Engineer: The target is the Hpt domain protein from Marinomonas spartinae.

Target sequence: MSEIDQNALSSLITMLDKNMVNEVRLVFEQDCQEKMALLEFAWEQQDLATVAEICHALKSSSGNLALLSLSKDFEMLEKAARKAQTEHFPLPNNLNAIKAHVSRALNDLNVYFEQTH

Starting binder: QEAARKFLISIIKELRREIDILKTAIKKAKGGKDVRELRRKLRRVRRIYRLAILVFLEFFGDDDDD

In silico complex, binder last:
Amino acid sequence: MSEIDQNALSSLITMLDKNMVNEVRLVFEQDCQEKMALLEFAWEQQDLATVAEICHALKSSSGNLALLSLSKDFEMLEKAARKAQTEHFPLPNNLNAIKAHVSRALNDLNVYFEQTH
Amino acid sequence: QEAARKFLISIIKELRREIDILKTAIKKAKGGKDVRELRRKLRRVRRIYRLAILVFLEFFGDDDDD
């Protein structure tokens, strides 16, 4: 529950319904796992433009699924990648923190939707 | 922009309705070729539904308020 913004989640459930939001969550989980693999590869290659684009997409999708803390982390990472690109320095390879945050957020979503339908 | 978001939400809801109709039709079918054709259509509609959700997640919403 700590990774989920309750007000944002309530707004999303109002627009769709809880069952449809659960289906949106399942789509997000698969997409997030795919994009995290691409992010790791782009980071290893120091493809900073691709890093920034992937972070921008994950900022948007996590925010739309009420994961506002995770969304903020991707925003900060996007800004760091664009700054490194503009100023011509490499990003350190330190993906562990964002991977741990993704894991906590995905777990909190799973717990939320497994409790009740 | 707002109109496009509302239109996409309406498409997602309609695709969900179509999925429910196909599931009901599969329950009522006697089997054989009719069930296989319904299940193939259900798979295609579910793929479109998933893509519509991805567009909603990545390109529309309130995340640009920052």
């Amino acid at each position: 529950m700590s990774e989920i913004d309750q007000n944002a989640l309530s707004s999303l459930i109002t627009m769709l319904d809880k069952n449809m939001v659960n289906e949106v969550r399942l789509v997000f989980e698969q997409d997030c796992q795919e994009k995290m693999a691409l992010l790791e590869f782009a980071w290893e290659q120091q493809d900073l433009a691709t890093v920034a684009e992937i972070c921008h997409a994950l900022k948007s999708s996590s925010g739309n699924l009420a994961l506002l803390s995770l969304s903020k982390d991707f925003e900060m990472l996007e800004k760091a990648a664009r700054k490194a690109q503009t100023e011509h320095f490499p990003l350190p390879n330190n993906l562990n923190a964002i991977k741990a945050h993704v894991s906590r957020a995905l777990n909190d979503l799973n717990v939320y939707f497994e409790q009740t339908h | 922009q707002e109109a496009a978001r509302k239109f996409l939400i309406s498409i997602i809801k309609e695709l969900r309705r179509e999925i429910d109709i196909l599931k009901t039709a599969i329950k009522k079918a006697k089997g054989g070729k009719d069930v296989r054709e319904l299940r193939r259509k259900l798979r295609r509609v579910r793929r479109i539904y998933r893509l519509a959700i991805l567009v909603f997640l990545e390109f529309f919403g309130d995340d640009d308020d920052d």

Analyst: All the structures and binding effects here are computed predictions, not measurements.

Engineer: Is binding predicted to be enhanced by the binder swap Lys13→Arg?

Analyst: No, essentially unaltered. On the first helix, Lys13 hydrogen-bonds to the backbone of target Met15 and rests against Leu16 and Met20. Arginine keeps all that, adding a backbone bond to Leu16 and a salt bridge to Asp17, while binder Arg50 and Phe56 also gain contacts. Why this brings no benefit is unclear. The starting design remains the running best.

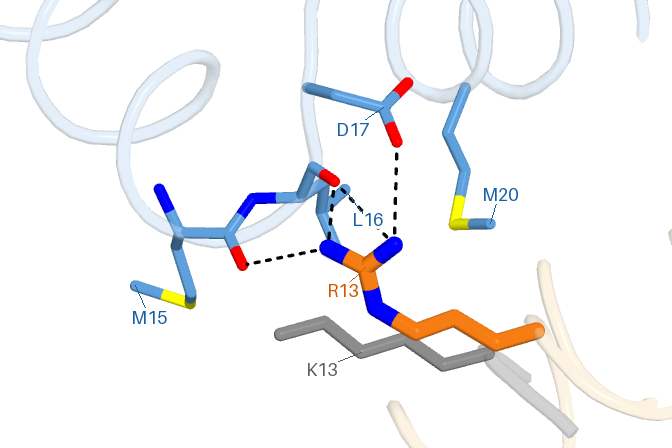
Lys13→Arg beside target Met15, Leu16, Asp17 and Met20, with the old side chain gray, the new one orange and target residues blue. Only one of the repeated predictions is pictured each time, with dashes for its possible hydrogen bonds; the text counts only contacts that most of the models share.

Engineer: Does Phe56→Asn retain less predicted affinity than the running best?

Analyst: Yes, less. Phe56, on the second helix, lies against target Leu12. With asparagine there is no reliable binding pose, probably because a small polar group cannot replace the ring's hydrophobic contact.

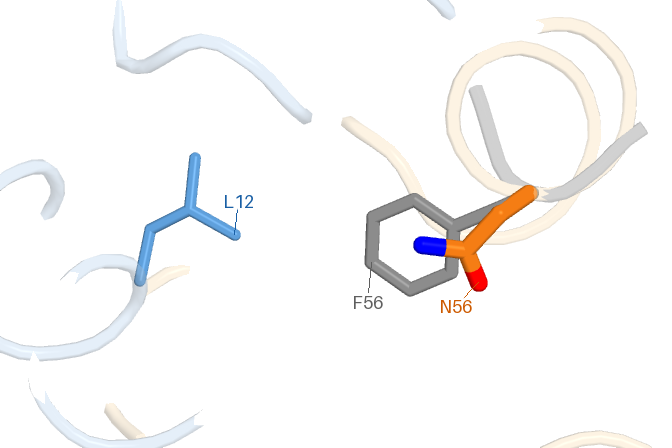
Phe56→Asn beside target Leu12.

Engineer: Can Leu57→Ala be regarded as beneficial in the model?

Analyst: No, it is detrimental. Leu57, also on the second helix, nestles against target Val24, Phe28 and Ser61, and its backbone bonds to Asn64. The variant's placement is uncertain, but a methyl group would presumably leave that largely hydrophobic patch underfilled.

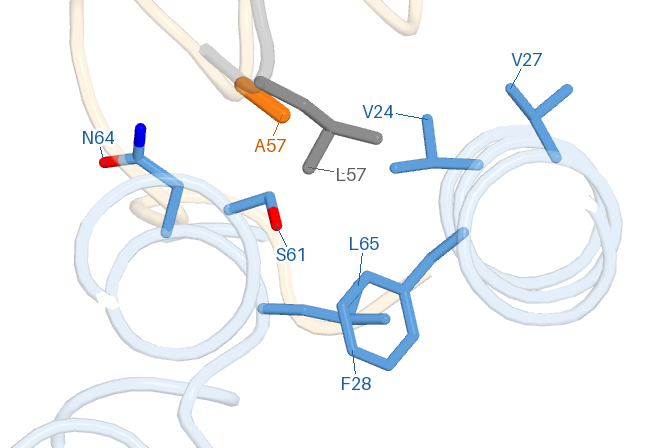
Leu57→Ala among target Val24, Phe28, Ser61 and Asn64.

Engineer: What's the predicted effect of Ile9→Leu + Phe56→Asp?

Analyst: Negative. Ile9, on the first helix, contacts target Met15, and leucine is a conservative replacement. Aspartate puts a charge where Phe56 meets target Leu12, making it the likelier culprit, though the swaps aren't separated and no dependable pose emerges.

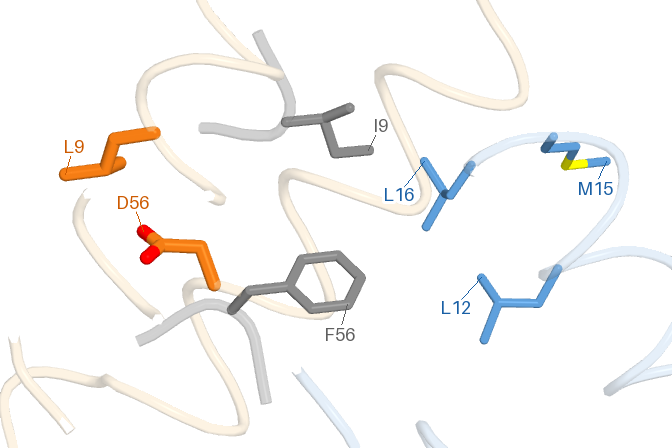
Ile9→Leu + Phe56→Asp near target Leu12, Met15 and Leu16.

Engineer: In what direction, if any, would Arg16→Glu move predicted binding?

Analyst: Downward. Arg16, on the first helix, leans on target Met20 and forms a salt bridge with Glu23. The model cannot place the variant with confidence, plausibly because reversing the charge turns attraction into repulsion.

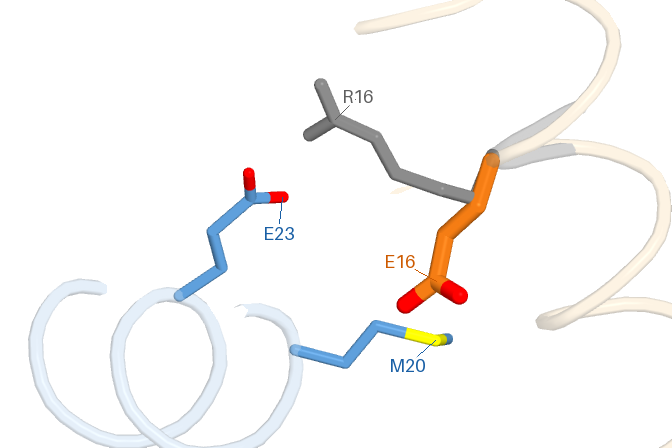
Arg16→Glu beside target Met20 and Glu23.

Engineer: Is computed binding enhanced by Arg16→Lys + Gly61→Pro?

Analyst: No, diminished. Lysine keeps the positive charge facing target Glu23. Proline restricts the loop after the second helix, where Gly61 only grazes target Asn64. No trustworthy pose results, and the old contacts don't reveal which swap is responsible.

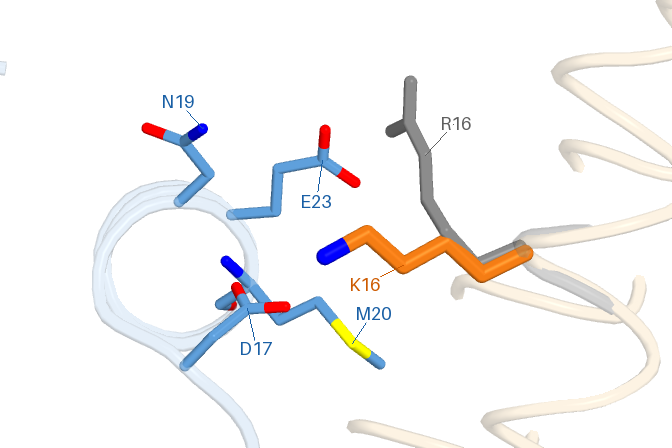
Arg16→Lys near target Asp17, Asn19, Met20 and Glu23.

Engineer: Does Arg5→His + Leu54→Glu retain less predicted affinity than the running best?

Analyst: Yes, it retains less. Arg5, on the first helix, just brushes target Met15, while Leu54, on the second, sits against target Val27 and Asp31. Glutamate would lose hydrophobic contact and bring two acids together. That could explain the loss, but the pose is unresolved and histidine may contribute.

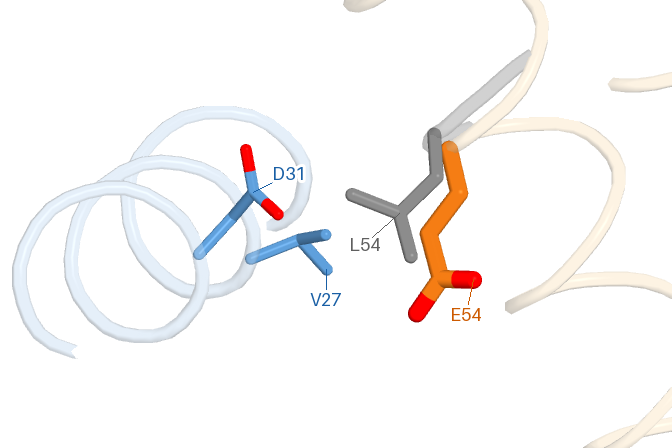
Leu54→Glu beside target Val27 and Asp31.

Engineer: Can Phe60→Asp be regarded as beneficial for modelled engagement of the target?

Analyst: Yes, greatly. Phe60, in the loop after the second helix, hardly reaches target Asn64, whereas aspartate hydrogen-bonds to target His56. Asn64 also gains bonds to binder Arg5 and to the backbones of Phe56 and Phe59. Trading a poorly used ring for a polar anchor seems to seat this whole region better. This becomes the running best.

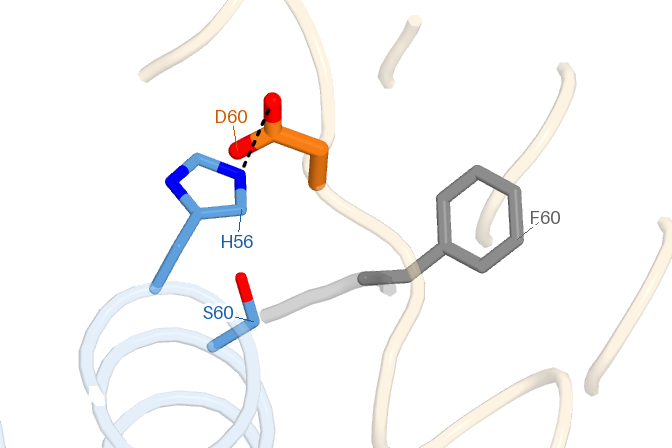
Phe60→Asp near target His56 and Ser60.

Engineer: What's the predicted effect of Asp60→Glu + Asp65→Pro?

Analyst: Neutral. Glutamate preserves the bond to target His56, suggesting that either acid fits. In the binder's tail, Asp65 only skims target His56 and Glu78, and proline makes no lasting contact. Neither swap is carried forward.

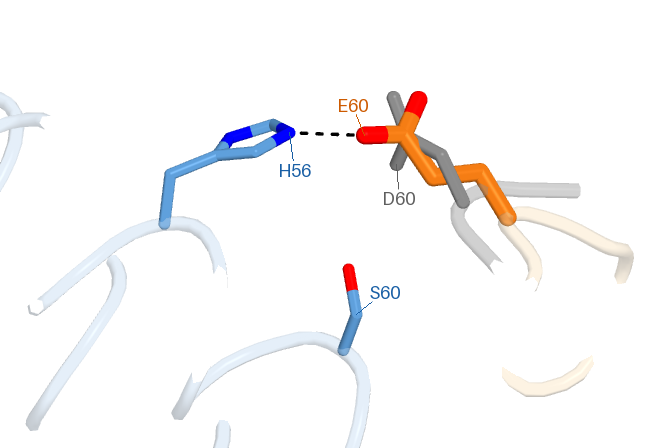
Asp60→Glu near target His56 and Ser60.

Engineer: Which way, if any, would Phe56→Val + Asp66→Phe move computed binding?

Analyst: Sharply downward. Phe56 now contacts both Leu12 and Asn64 on the target, and valine, though hydrophobic, may be too short. Replacing the terminal Asp66 removes a like charge near target Glu75 but adds a ring to an acidic tail. With two swaps and no credible pose, the blame can't be apportioned.

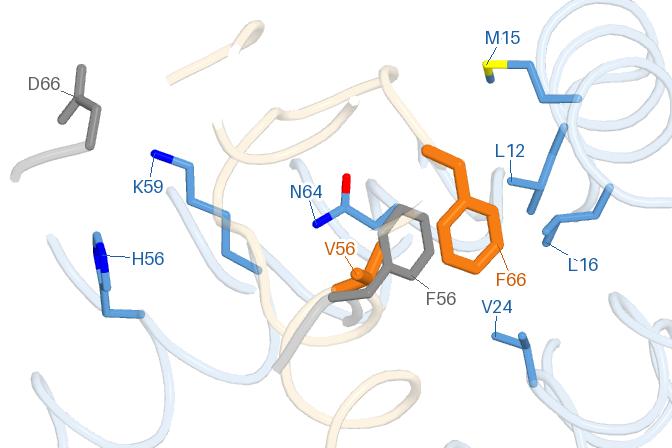
Phe56→Val + Asp66→Phe with target residues including Leu12, His56, Lys59 and Asn64.

Engineer: Is binding expected to be enhanced by Ile9→Phe + Ile53→Asn?

Analyst: No, greatly diminished, and the placement becomes unreliable. Ile9 fits against target Met15 and Leu16, and Ile53, on the second helix, covers target Val24 and Val27. A ring might crowd the first site, while an amide is a poor match for the valines. Either or both could be responsible.

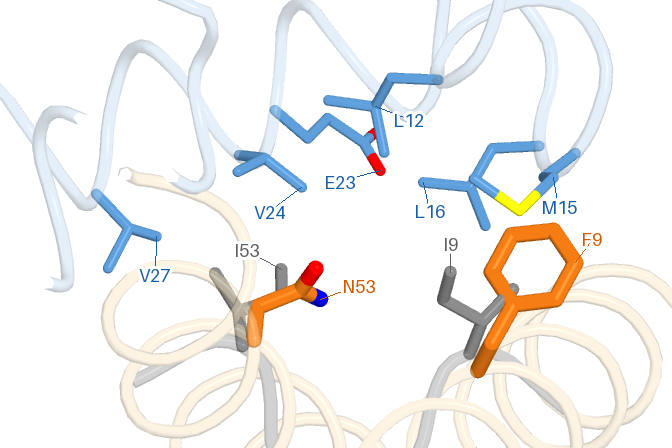
Ile9→Phe + Ile53→Asn near target Met15, Leu16, Val24 and Val27.

Engineer: Does Ile12→Leu + Ile48→Gln retain less predicted affinity than the running best?

Analyst: No, it holds more. On the first helix, Ile12 lightly touches target Leu16, and leucine brushes Met20 as well. Position 48, on the second helix, has no steady target contact either way. Such small contact changes hardly explain the gain. Both new residues generally favor helices more than isoleucine does, which may help, but neither can be credited alone. Both join Asp60 in the running best.

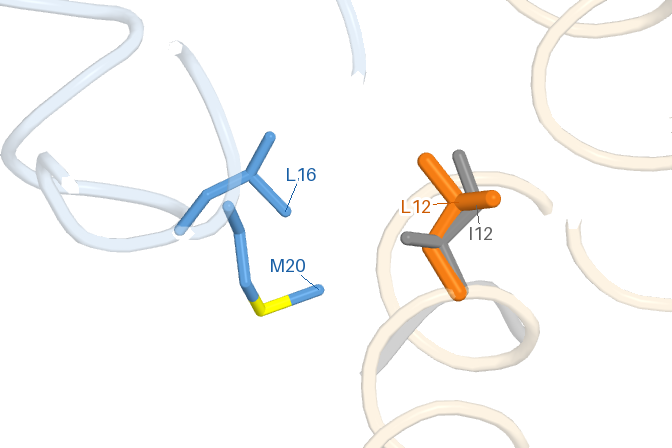
Ile12→Leu beside target Leu16 and Met20.

Engineer: Can Gly61→Pro alone be regarded as beneficial in the predictions?

Analyst: No, it is inconsequential. Neither residue keeps contact with the target at this loop position. Binder Asp63 picks up a hydrogen bond to target His56, with no evident payoff, so Gly61 stays.

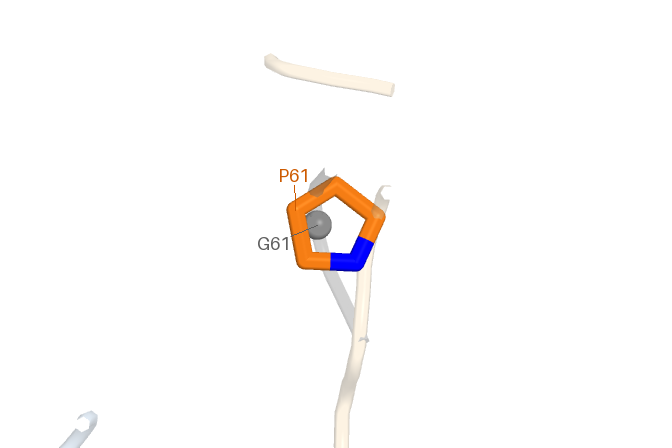
Gly61→Pro, with no target residue close enough to be drawn.

Engineer: What's the predicted effect of Arg16→Lys alone?

Analyst: Neutral. Like arginine, lysine lies along target Met20 and Glu23 and makes the salt bridge to Glu23. So both swaps from the earlier Arg16→Lys + Gly61→Pro design are tolerated singly here. That loss may reflect their combination or the binder they were made in. Arg16 stays.

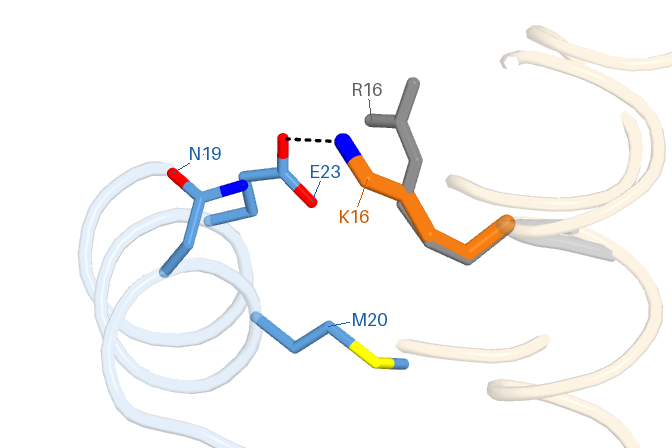
Arg16→Lys near target Asn19, Met20 and Glu23.

Engineer: In what direction, if any, would Arg16→Tyr move modelled binding?

Analyst: Downward. Tyrosine still rests on target Met20 and Glu23, but the salt bridge disappears. Taken with the glutamate and lysine designs, this suggests that the position needs positive charge as well as packing.

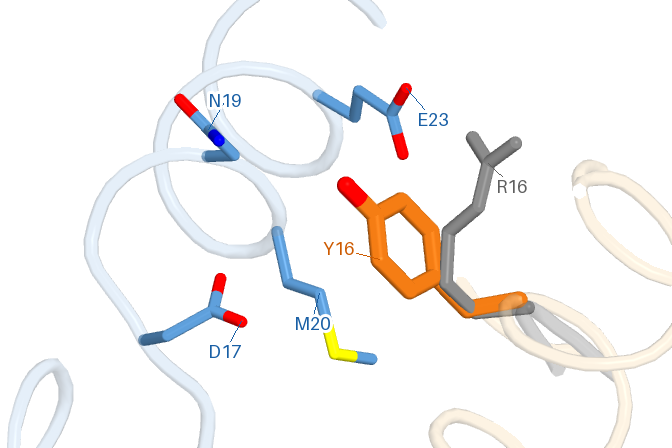
Arg16→Tyr near target Asp17, Asn19, Met20 and Glu23.

Engineer: Is predicted binding enhanced by Phe59→Tyr?

Analyst: No, essentially unaltered. This loop residue bonds to target Asn64 through its backbone, before and after, so an extra hydroxyl on the ring apparently has little to offer. Phe59 is kept.

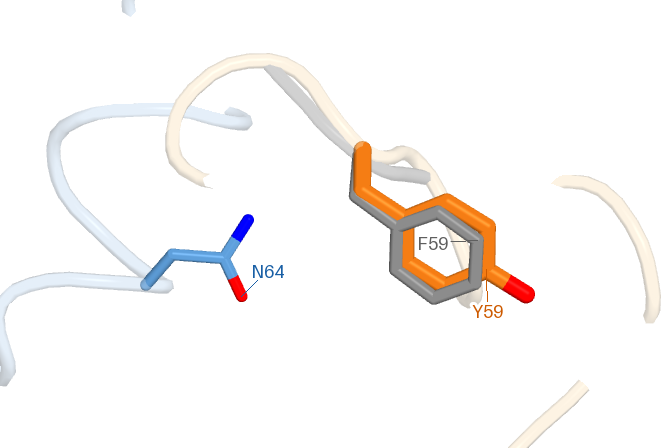
Phe59→Tyr beside target Asn64.

Engineer: Does Phe56→Gln + Asp60→Thr retain less computed affinity than the running best?

Analyst: Yes, far less, with no convincing pose. Glutamine replaces the ring against target Leu12 with a polar group, and threonine removes the carboxylate that bonds to target His56. Both losses could matter, though their shares are unknown.

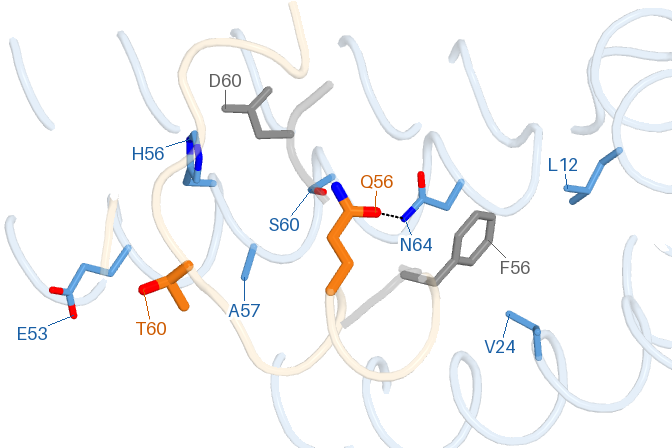
Phe56→Gln + Asp60→Thr with target residues including Leu12, His56, Ser60 and Asn64.

Engineer: Can Arg16→Lys + Glu37→Gly be regarded as beneficial for predicted binding?

Analyst: No, the pair is inconsequential. Lysine again maintains the contacts with target Met20 and Glu23, salt bridge included. Position 37, on the second helix, doesn't engage the target as either residue. Glycine tends to weaken helices, but no binding cost shows here. Neither swap is kept.

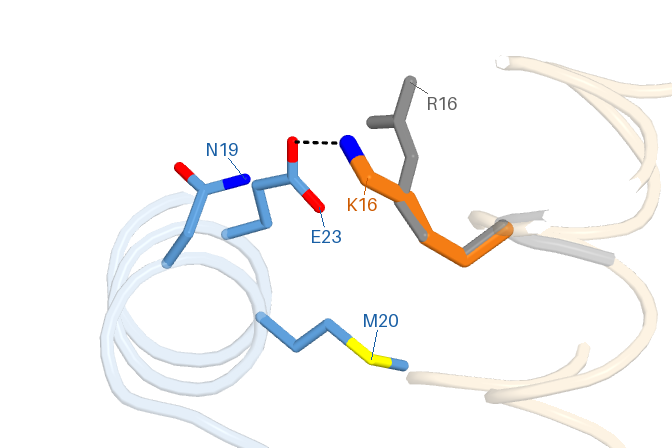
Arg16→Lys beside target Asn19, Met20 and Glu23.

Engineer: Which design is best overall?

Analyst: The one carrying Ile12→Leu + Ile48→Gln + Phe60→Asp. It is predicted to bind far better than the starting design, with a confidently modelled interface.

Final binder: QEAARKFLISILKELRREIDILKTAIKKAKGGKDVRELRRKLRRVRRQYRLAILVFLEFDGDDDDD

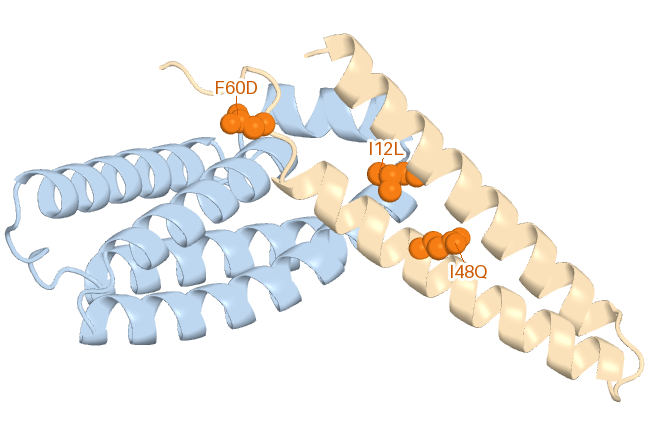
The final complex, with the target pale blue, the binder pale orange and the side chains that differ from the start as orange spheres.

Engineer: What does this target want from a binder?

Analyst: The predictions favor a hydrophobic center with polar anchors around it. On the binder's second helix, that means Phe56 against target Leu12, Leu57 against Val24 and Phe28, and Ile53 and Leu54 over Val27. On the first helix, Ile9 covers target Met15 and Leu16. The evidence is most direct for positions 56 and 57, since the others change only in paired swaps.

Around that center, they favor arginine or lysine at binder position 16, facing target Glu23, and at 13, bonding to the backbone of target Met15. Position 60 suits an acid that reaches target His56, with the nearby binder backbone bonding to Asn64. Leu12 and Gln48 in the binder are favored as a pair. Binder Tyr49 also bonds to target Glu23, and Glu58 pairs with target Lys35, though neither is tested.

The predictions argue against shrinking the central hydrophobic residues or making them polar, losing the positive charge at 16, and putting phenylalanine at 60. Extra polar contacts, as seen with Arg13 or Pro61, don't by themselves improve predicted binding.